# Designing a minibinder for ribosomal protein L7ae

The binder covers a surface where an exposed strand edge lies beside a helix bearing leucine and methionine, with polar and basic side chains around the rim. This surface belongs to the 50S ribosomal protein L7ae from Negativicutes.

Target sequence: MNDQKLASLLGLAQKAGKIASGELSVEKAVKSGKARLIIIASDSSDGTKKKYRDMSQYYQVPLHEVLTKQQLGNCIGKEYRAALTIVDKGFSNAVLKALMQ

Starting 88-residue minibinder: LERAINLLEVLRGYPLSVRPESESSNKIVIESDKGLSVVVNLNKLSKEEASEFIEALREFLEENKVLSEEQKEGVRRAIARAERVRDQ

Predicted structure:
Amino acid sequence: MNDQKLASLLGLAQKAGKIASGELSVEKAVKSGKARLIIIASDSSDGTKKKYRDMSQYYQVPLHEVLTKQQLGNCIGKEYRAALTIVDKGFSNAVLKALMQ
Amino acid sequence: LERAINLLEVLRGYPLSVRPESESSNKIVIESDKGLSVVVNLNKLSKEEASEFIEALREFLEENKVLSEEQKEGVRRAIARAERVRDQ
């Protein structure tokens, strides 16, 4: 896994306004059909992970578990974040490729 | 559906596990060993959408050079399940 490349891509997506982060914002983006990829932190509680996995399954949005809450928050210049979602196809595809390297 | 097909296209060179969720389920699970997952519910697809998905799965099976035999069999099972649901 190339965490440095992933963090850079997430930071760029945030600067472009293509990240929804935090529970309410992610939920809104998923329910409205804008969410293209959900990222949850590996150190999120089992209850939090279940919530996002259920959401991913119901709305058929790809989900990836990676990084810590601290790392996810830092990528976008914010505090701890248990989850975020990318709302842009281009950034989502770039992140997907980075996740598989 | 579009997000799942896009994922298959973008990750055509990566080993993905594609399989029916269970023998009784009309859900297809796509996942990686790196923590990626998405589920496609075949019951939500029109016949045209199911045909698109089947075509995407066949292309994925044919073009992906890194799938294990188990992974190939999973894709074949997913295709068969999607064909069965479409044709009902």

The binder's first helix lies across target Pro62, Asn93, Leu96 and Met100, while its third strand pairs with the target backbone from Leu63 to Glu65. Every complex here is a computed model, and every binding outcome is a prediction drawn from those models. Mutations are all in the binder, and each mutant is compared with the parent, the best design so far.

## R3L, L11A and K34P

What happens when the first helix takes R3L and L11A, and a loop takes K34P?

The mutant is predicted to weaken binding greatly, and cannot be placed reliably on the target. The parent's Arg3 hydrogen-bonds to the backbone of target Tyr59 and Gln60, Leu11 covers target Leu96 and Met100, and the Lys34 backbone bonds to target His64. Shorter side chains and a restrictive proline could undermine any of these.

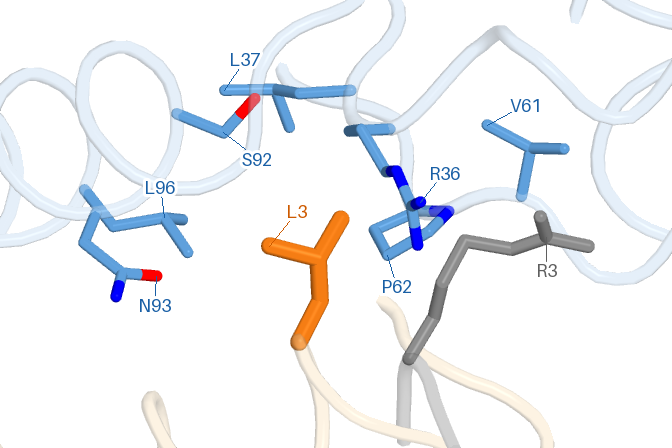
R3L near target Arg36, Pro62 and Leu96, with the old side chain gray, the new one orange and target residues blue. The close-ups each come from a single predicted structure, whose polar contacts are dashed; some don't hold up in repeat predictions, and the text doesn't count them.

## E2K, R3W and K34R

How does the charge reversal E2K fare alongside R3W and K34R?

The result is a large predicted loss. Binder Glu2 forms salt bridges with target Arg36 and Lys89, whereas Lys2 finds no lasting partner, plausibly because like charges repel. Trp3 lies against target Arg36, Val61 and Pro62, and Arg34 reaches the backbone of target Gln101, but these contacts do not rescue the combination.

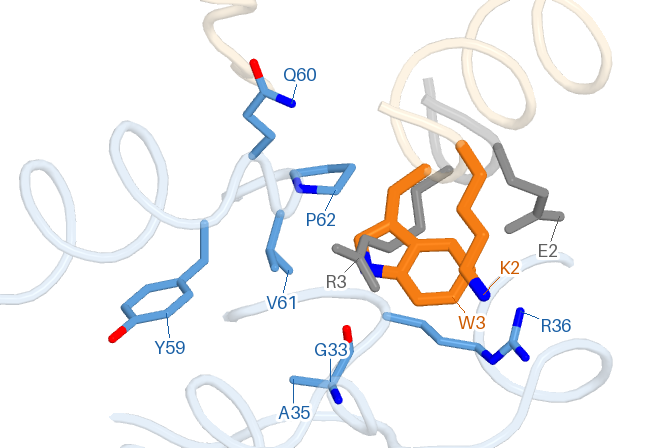
R3W and E2K beside target Ala35, Arg36, Val61 and Pro62.

## E2K, R3M and V40E

What if E2K comes with R3M and the strand mutation V40E?

This is computed to be strongly unfavorable, with no dependable binding geometry. Besides reversing the charge at position 2 and removing the arginine's polar tip, it puts an acid where binder Val40 only grazes target Gln60. The effects cannot be separated.

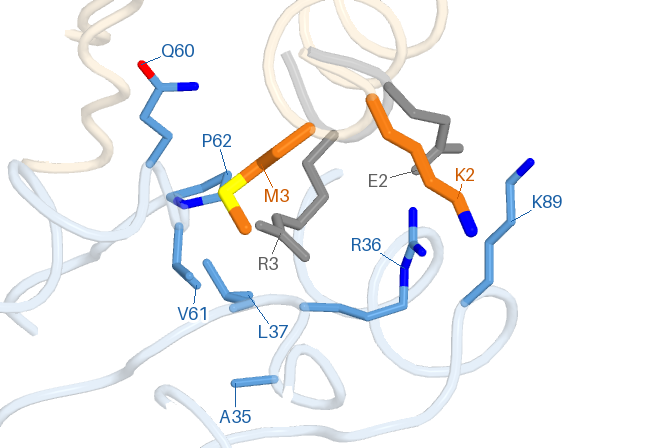
R3M and E2K overlaid on the parent's pose, near target Arg36, Pro62 and Lys89.

## L36W and S37I

What does added bulk on the third strand do, through L36W and S37I?

It is predicted to diminish binding. Trp36 retains the leucine's contacts with target His64 and Met100 but loses Leu96, so the broad ring may fit less well. Ile37 preserves the backbone bond to target Leu63.

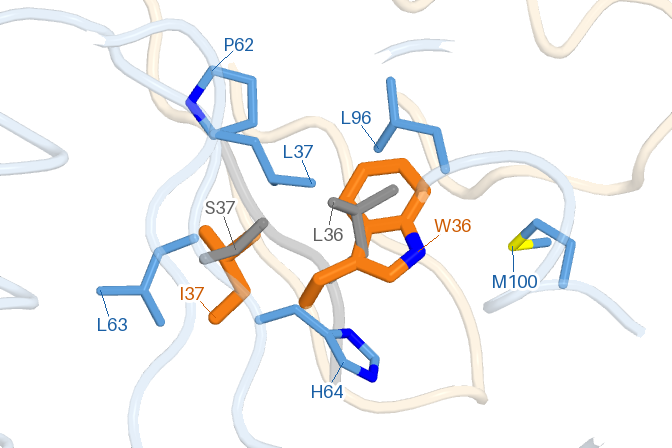
L36W and S37I with target Leu63, His64, Leu96 and Met100.

## E2Q, L11I and K34Y

How does the design respond to E2Q, L11I and K34Y?

A large loss is predicted, and the binder's placement becomes uncertain. Neutral glutamine cannot reproduce the salt bridges of Glu2. Branching at position 11 and a ring at 34 might also disturb the fit around target Met100.

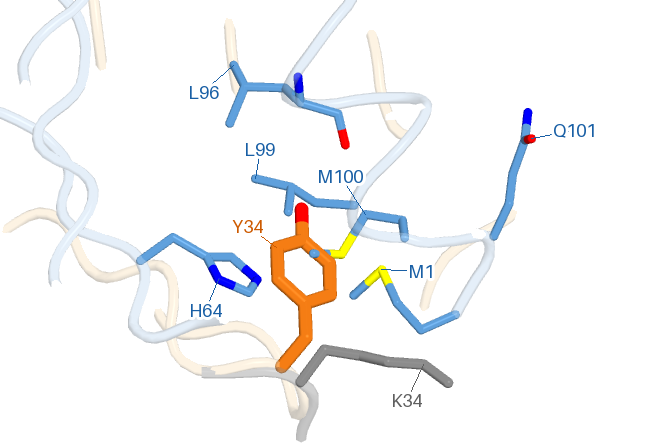
K34Y overlaid on the parent's pose, near target His64, Leu99 and Met100.

## N6I, L11I and V38M

What comes of the hydrophobic substitutions N6I, L11I and V38M?

Together they are predicted to weaken binding sharply. Ile6 touches target Lys89 but cannot make the asparagine's hydrogen bond to target Asn93. Ile11 keeps target Met100 and loses Leu96, while Met38 meets the same residues as valine. The contacts thus suggest trouble along the binder's helix.

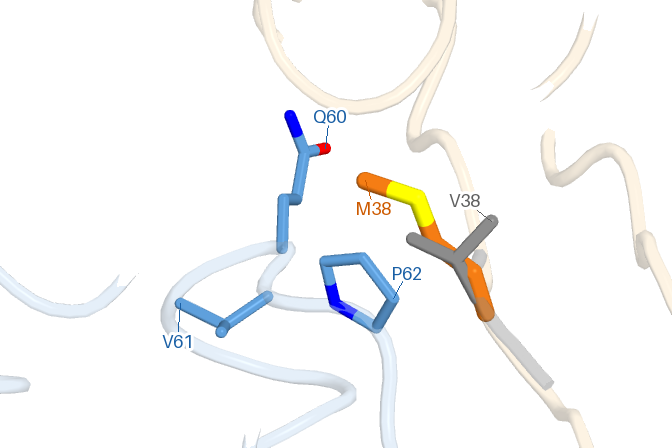
V38M beside target Gln60, Val61 and Pro62.

## Y14S and K27G

What is the effect of trimming a loop residue with Y14S and a second-strand residue with K27G?

The pair is computed to be unfavorable. Binder Tyr14 rests on target Met100, which serine hardly reaches, so lost hydrophobic cover is a likely cause. Lys27 only brushes target Gln57, though glycine could loosen the binder's strand.

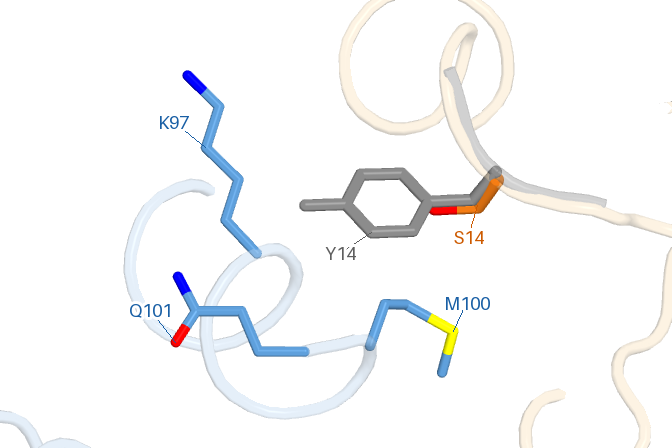
Y14S near target Lys97, Met100 and Gln101.

## G35H, L36Y and V38W

How do the rings of G35H, L36Y and V38W suit the third strand?

They bring a large predicted loss, and no trustworthy complex emerges. In the parent, Gly35 pairs with the backbone of target Glu65, while Leu36 and Val38 lie against target His64 and Pro62 respectively. So much bulk may keep the strands apart.

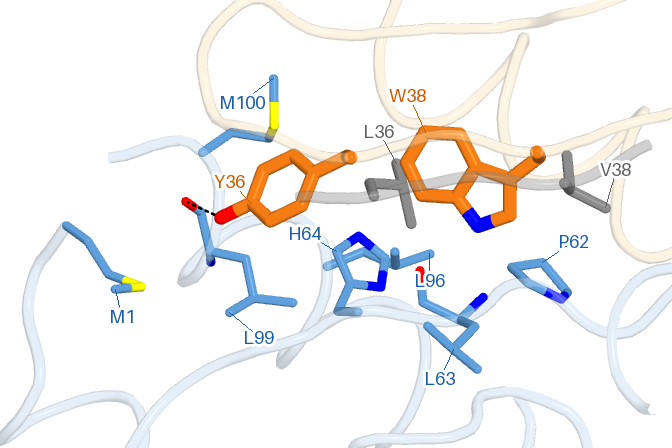
L36Y and V38W with target Pro62, His64, Leu96 and Met100.

## L7M and S37T

What follows from the conservative pair L7M and S37T?

This mutant is predicted to strengthen binding and becomes the parent. Met7, in the first helix, touches target Pro62 as leucine does. Thr37 keeps the backbone bond to target Leu63 and now also nestles against that residue. Threonine's extra methyl group and preference for strands may help, though neither mutation is tested alone.

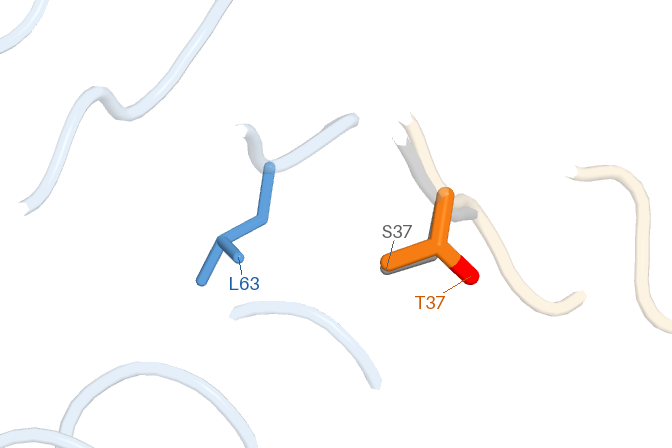
S37T beside target Leu63.

## N6T, S32I and V38A

How does the new parent take N6T, S32I and V38A?

They are computed to be highly unfavorable, leaving the bound arrangement unresolved. Thr6 may fall short of target Asn93, and Ala38 offers less surface to target Gln60 and Pro62. On the second strand, Ile32 could crowd target Met100, which serine already touches.

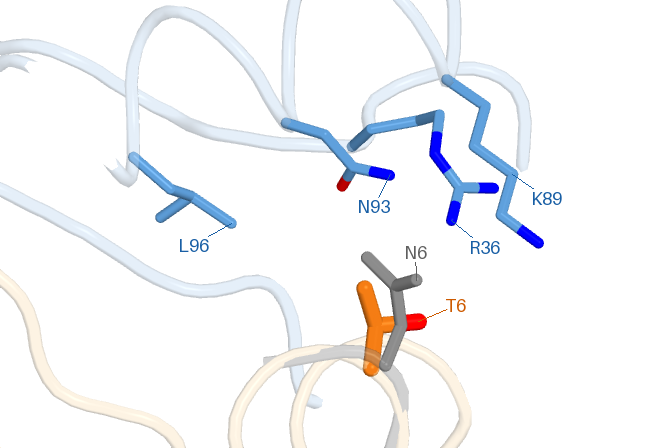
N6T overlaid on the parent's pose, near target Lys89, Asn93 and Leu96.

## V10T and E70K

What changes with V10T in the first helix and E70K in the third?

Predicted binding is essentially unchanged, so the parent stays. Thr10 keeps valine's contacts with target Asn93 and Lys97 and adds a hydrogen bond to Asn93. Burying a hydroxyl costs interactions with water, which may offset that bond. Binder position 70 has no persistent target contact in either form.

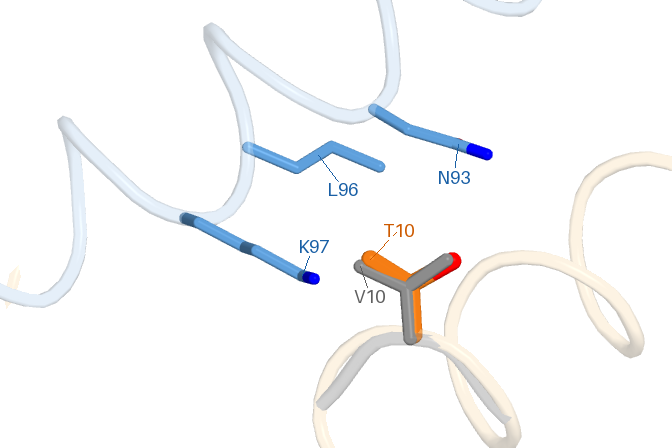
V10T with target Asn93, Leu96 and Lys97.

## N6S and K34L

What about a smaller polar residue, N6S, with a nonpolar one, K34L?

The pair is predicted to diminish binding greatly, and the model settles on no reliable placement. Serine may be too short to bond with target Asn93, while branched leucine may not lie along target Met100 as lysine does.

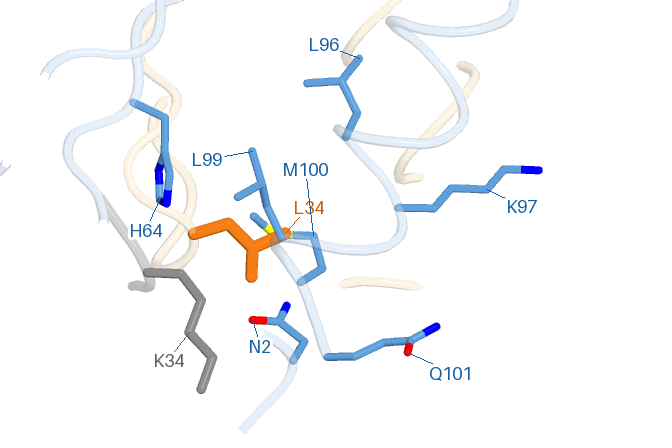
K34L overlaid on the parent's pose, near target His64, Leu99 and Met100.

## E2D and N6H

How do E2D and N6H behave, given that both positions stay polar?

The predicted loss is large. The shorter Asp2 keeps the salt bridge to target Arg36 but not to Lys89. His6 still bonds to target Asn93 and now touches Lys89, while binder Val10 loses contact with Asn93. Reach and shape seem to matter along with polarity.

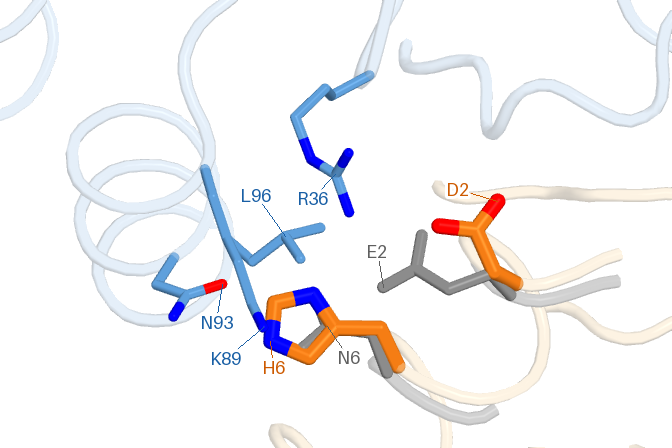
N6H and E2D with target Arg36, Lys89 and Asn93.

## M7L, V10T and V38F

What happens when the reversal M7L joins V10T and V38F?

The combination is predicted to boost binding and becomes the parent, with Thr37 retained. Phe38 spans target Gln60, Val61 and Pro62, adding Val61 to the valine's contacts. Leu7 meets target Leu96 instead of Pro62, Thr10 bonds to target Asn93, and binder Val39 gains a backbone bond to target Gln60. Since the earlier V10T mutant shows little change, the ring is an appealing explanation, but its share is not isolated.

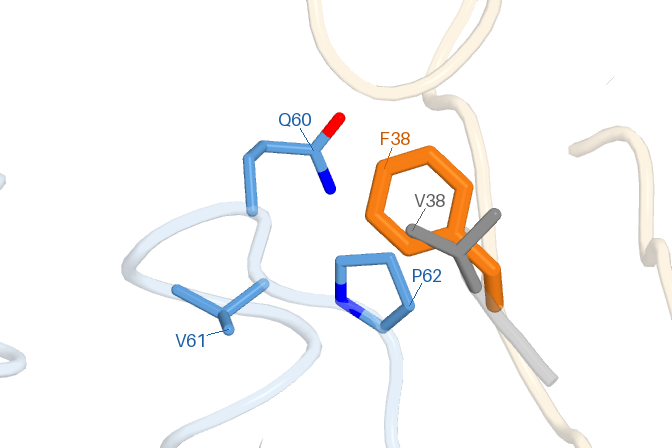
V38F against target Gln60, Val61 and Pro62.

## Y14T, K27R and F38Y

Where do Y14T, K27R and F38Y take this parent?

They are predicted to weaken binding substantially. Tyr38 adds hydrogen bonds to target Gln60, but Thr14 keeps only target Met100, giving up the tyrosine's contact with Lys97 and bond to Gln101. Arg27 stays peripheral. The loss at position 14 may outweigh the new bonds, or the added hydroxyl may carry its own cost.

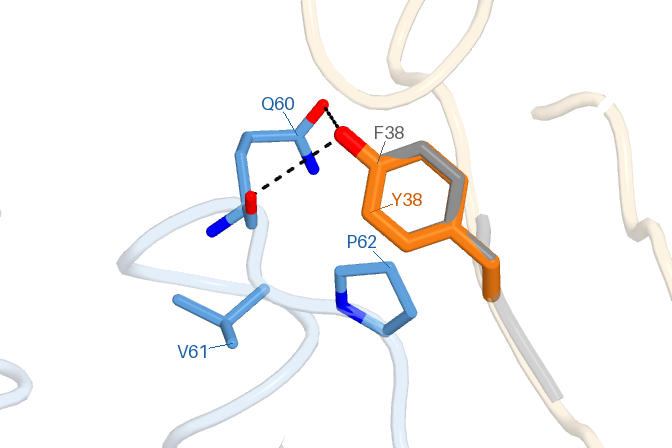
F38Y with target Gln60, Val61 and Pro62.

## F38S and V39S

What do neighboring serines, F38S and V39S, do to the third strand?

They are computed to be very unfavorable. Of the ring's partners, Ser38 retains only target Pro62. Ser39 merely skims target Gln57 and Gln60, without the valine's close fit or backbone bond. Small polar residues probably bury too little here and support the strand less well.

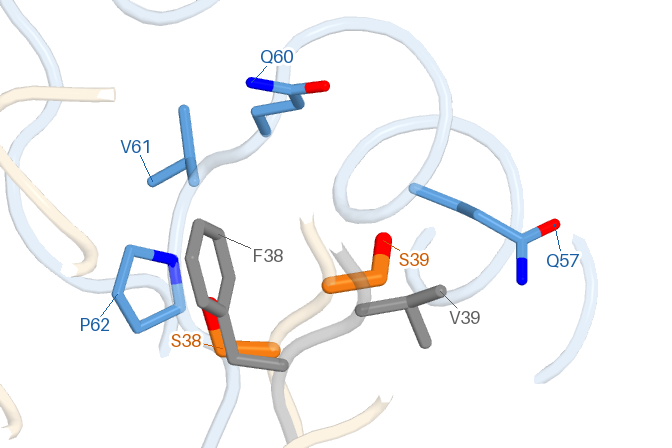
F38S and V39S near target Gln57, Gln60, Val61 and Pro62.

## P15Y and L36V

How does the loop mutation P15Y combine with L36V?

A large predicted loss follows. Val36 keeps target His64 and adds Leu96, yet binder Gly35 trades its backbone pairing with target Glu65 for a bond to His64. Position 15 remains marginal to target Met100, but neighboring Tyr14 loses target Lys97. Altered strand pairing or a looser loop could be responsible.

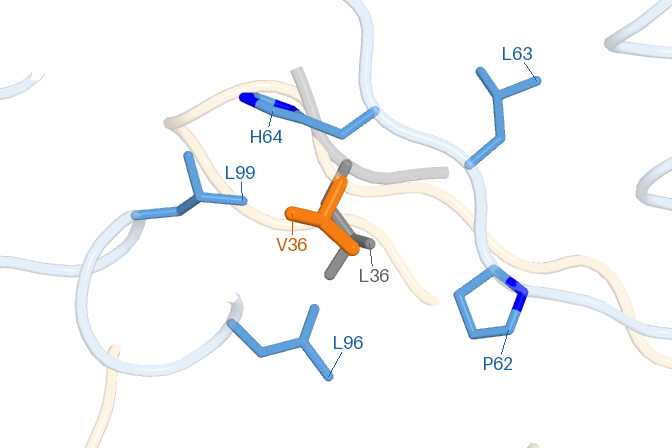
L36V among target Pro62, His64 and Leu96.

## Y14H and K34Q

What results from a smaller ring, Y14H, and an uncharged side chain, K34Q?

The mutant is predicted to diminish binding. His14 stays on target Met100 but misses Lys97 and Gln101. Gln34 makes only glancing contacts, lacking the lysine's backbone bond to target His64 and its fit against Met100. Both loops appear to hold the target more loosely.

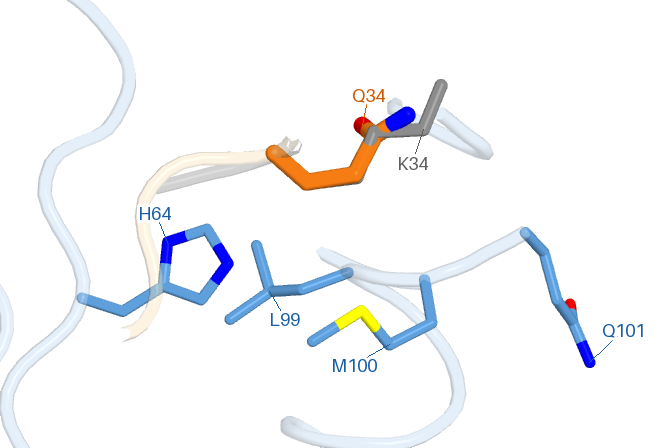
K34Q near target His64, Leu99, Met100 and Gln101.

## E2S, R3V and T10I

How does a less polar first helix fare, with E2S, R3V and T10I?

It is computed to be unfavorable. Ser2 forfeits the salt bridges, and Val3 keeps target Pro62 without the arginine's bonds to the backbone of target Gly33 and Ala35. Ile10 gains target Leu96 but loses Lys97 and the hydrogen bond to Asn93. The new nonpolar contact apparently cannot replace the polar ones.

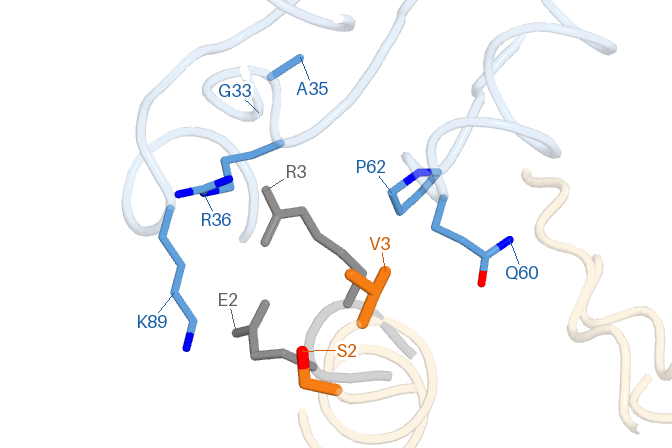
R3V and E2S with target Gly33, Ala35, Arg36, Pro62 and Lys89.

## The resulting design

The best design is the M7L, V10T and V38F mutant. It differs from the start by V10T, S37T and V38F, which together give a large predicted gain and a confidently modeled interface.

Final sequence: LERAINLLETLRGYPLSVRPESESSNKIVIESDKGLTFVVNLNKLSKEEASEFIEALREFLEENKVLSEEQKEGVRRAIARAERVRDQ

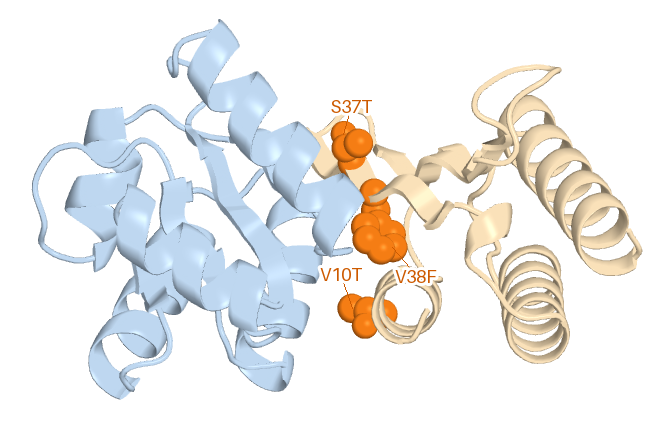
The final complex, with the target pale blue, the binder pale orange and the V10T, S37T and V38F side chains as orange spheres.

## What this target wants from a binder

Because the mutations come in groups, preferences at single positions are inferences. The predictions favor a binder strand paired with target Leu63 to Glu65, carrying glycine at 35, leucine at 36 and threonine at 37. Next come phenylalanine at 38, over target Gln60 to Pro62, and valine at 39, beside target Gln57.

Along the binder's first helix, they favor glutamate at 2 to reach target Arg36 and Lys89, arginine at 3 to bond with the target backbone, and asparagine at 6 for target Asn93. Threonine or valine suits position 10. Binder Leu7 and Leu11 cover target Leu96, while Leu11, Tyr14, Ser32 and Lys34 surround target Met100.

The predictions disfavor mutants that shorten, neutralize or reverse the acid at 2, replace Arg3, Asn6, Leu11 or Lys34, shrink positions 14 or 38, or resize Leu36. Extra hydrogen bonds alone do not assure a predicted gain, and the favored designs add close contact while preserving the salt bridges and strand pairing.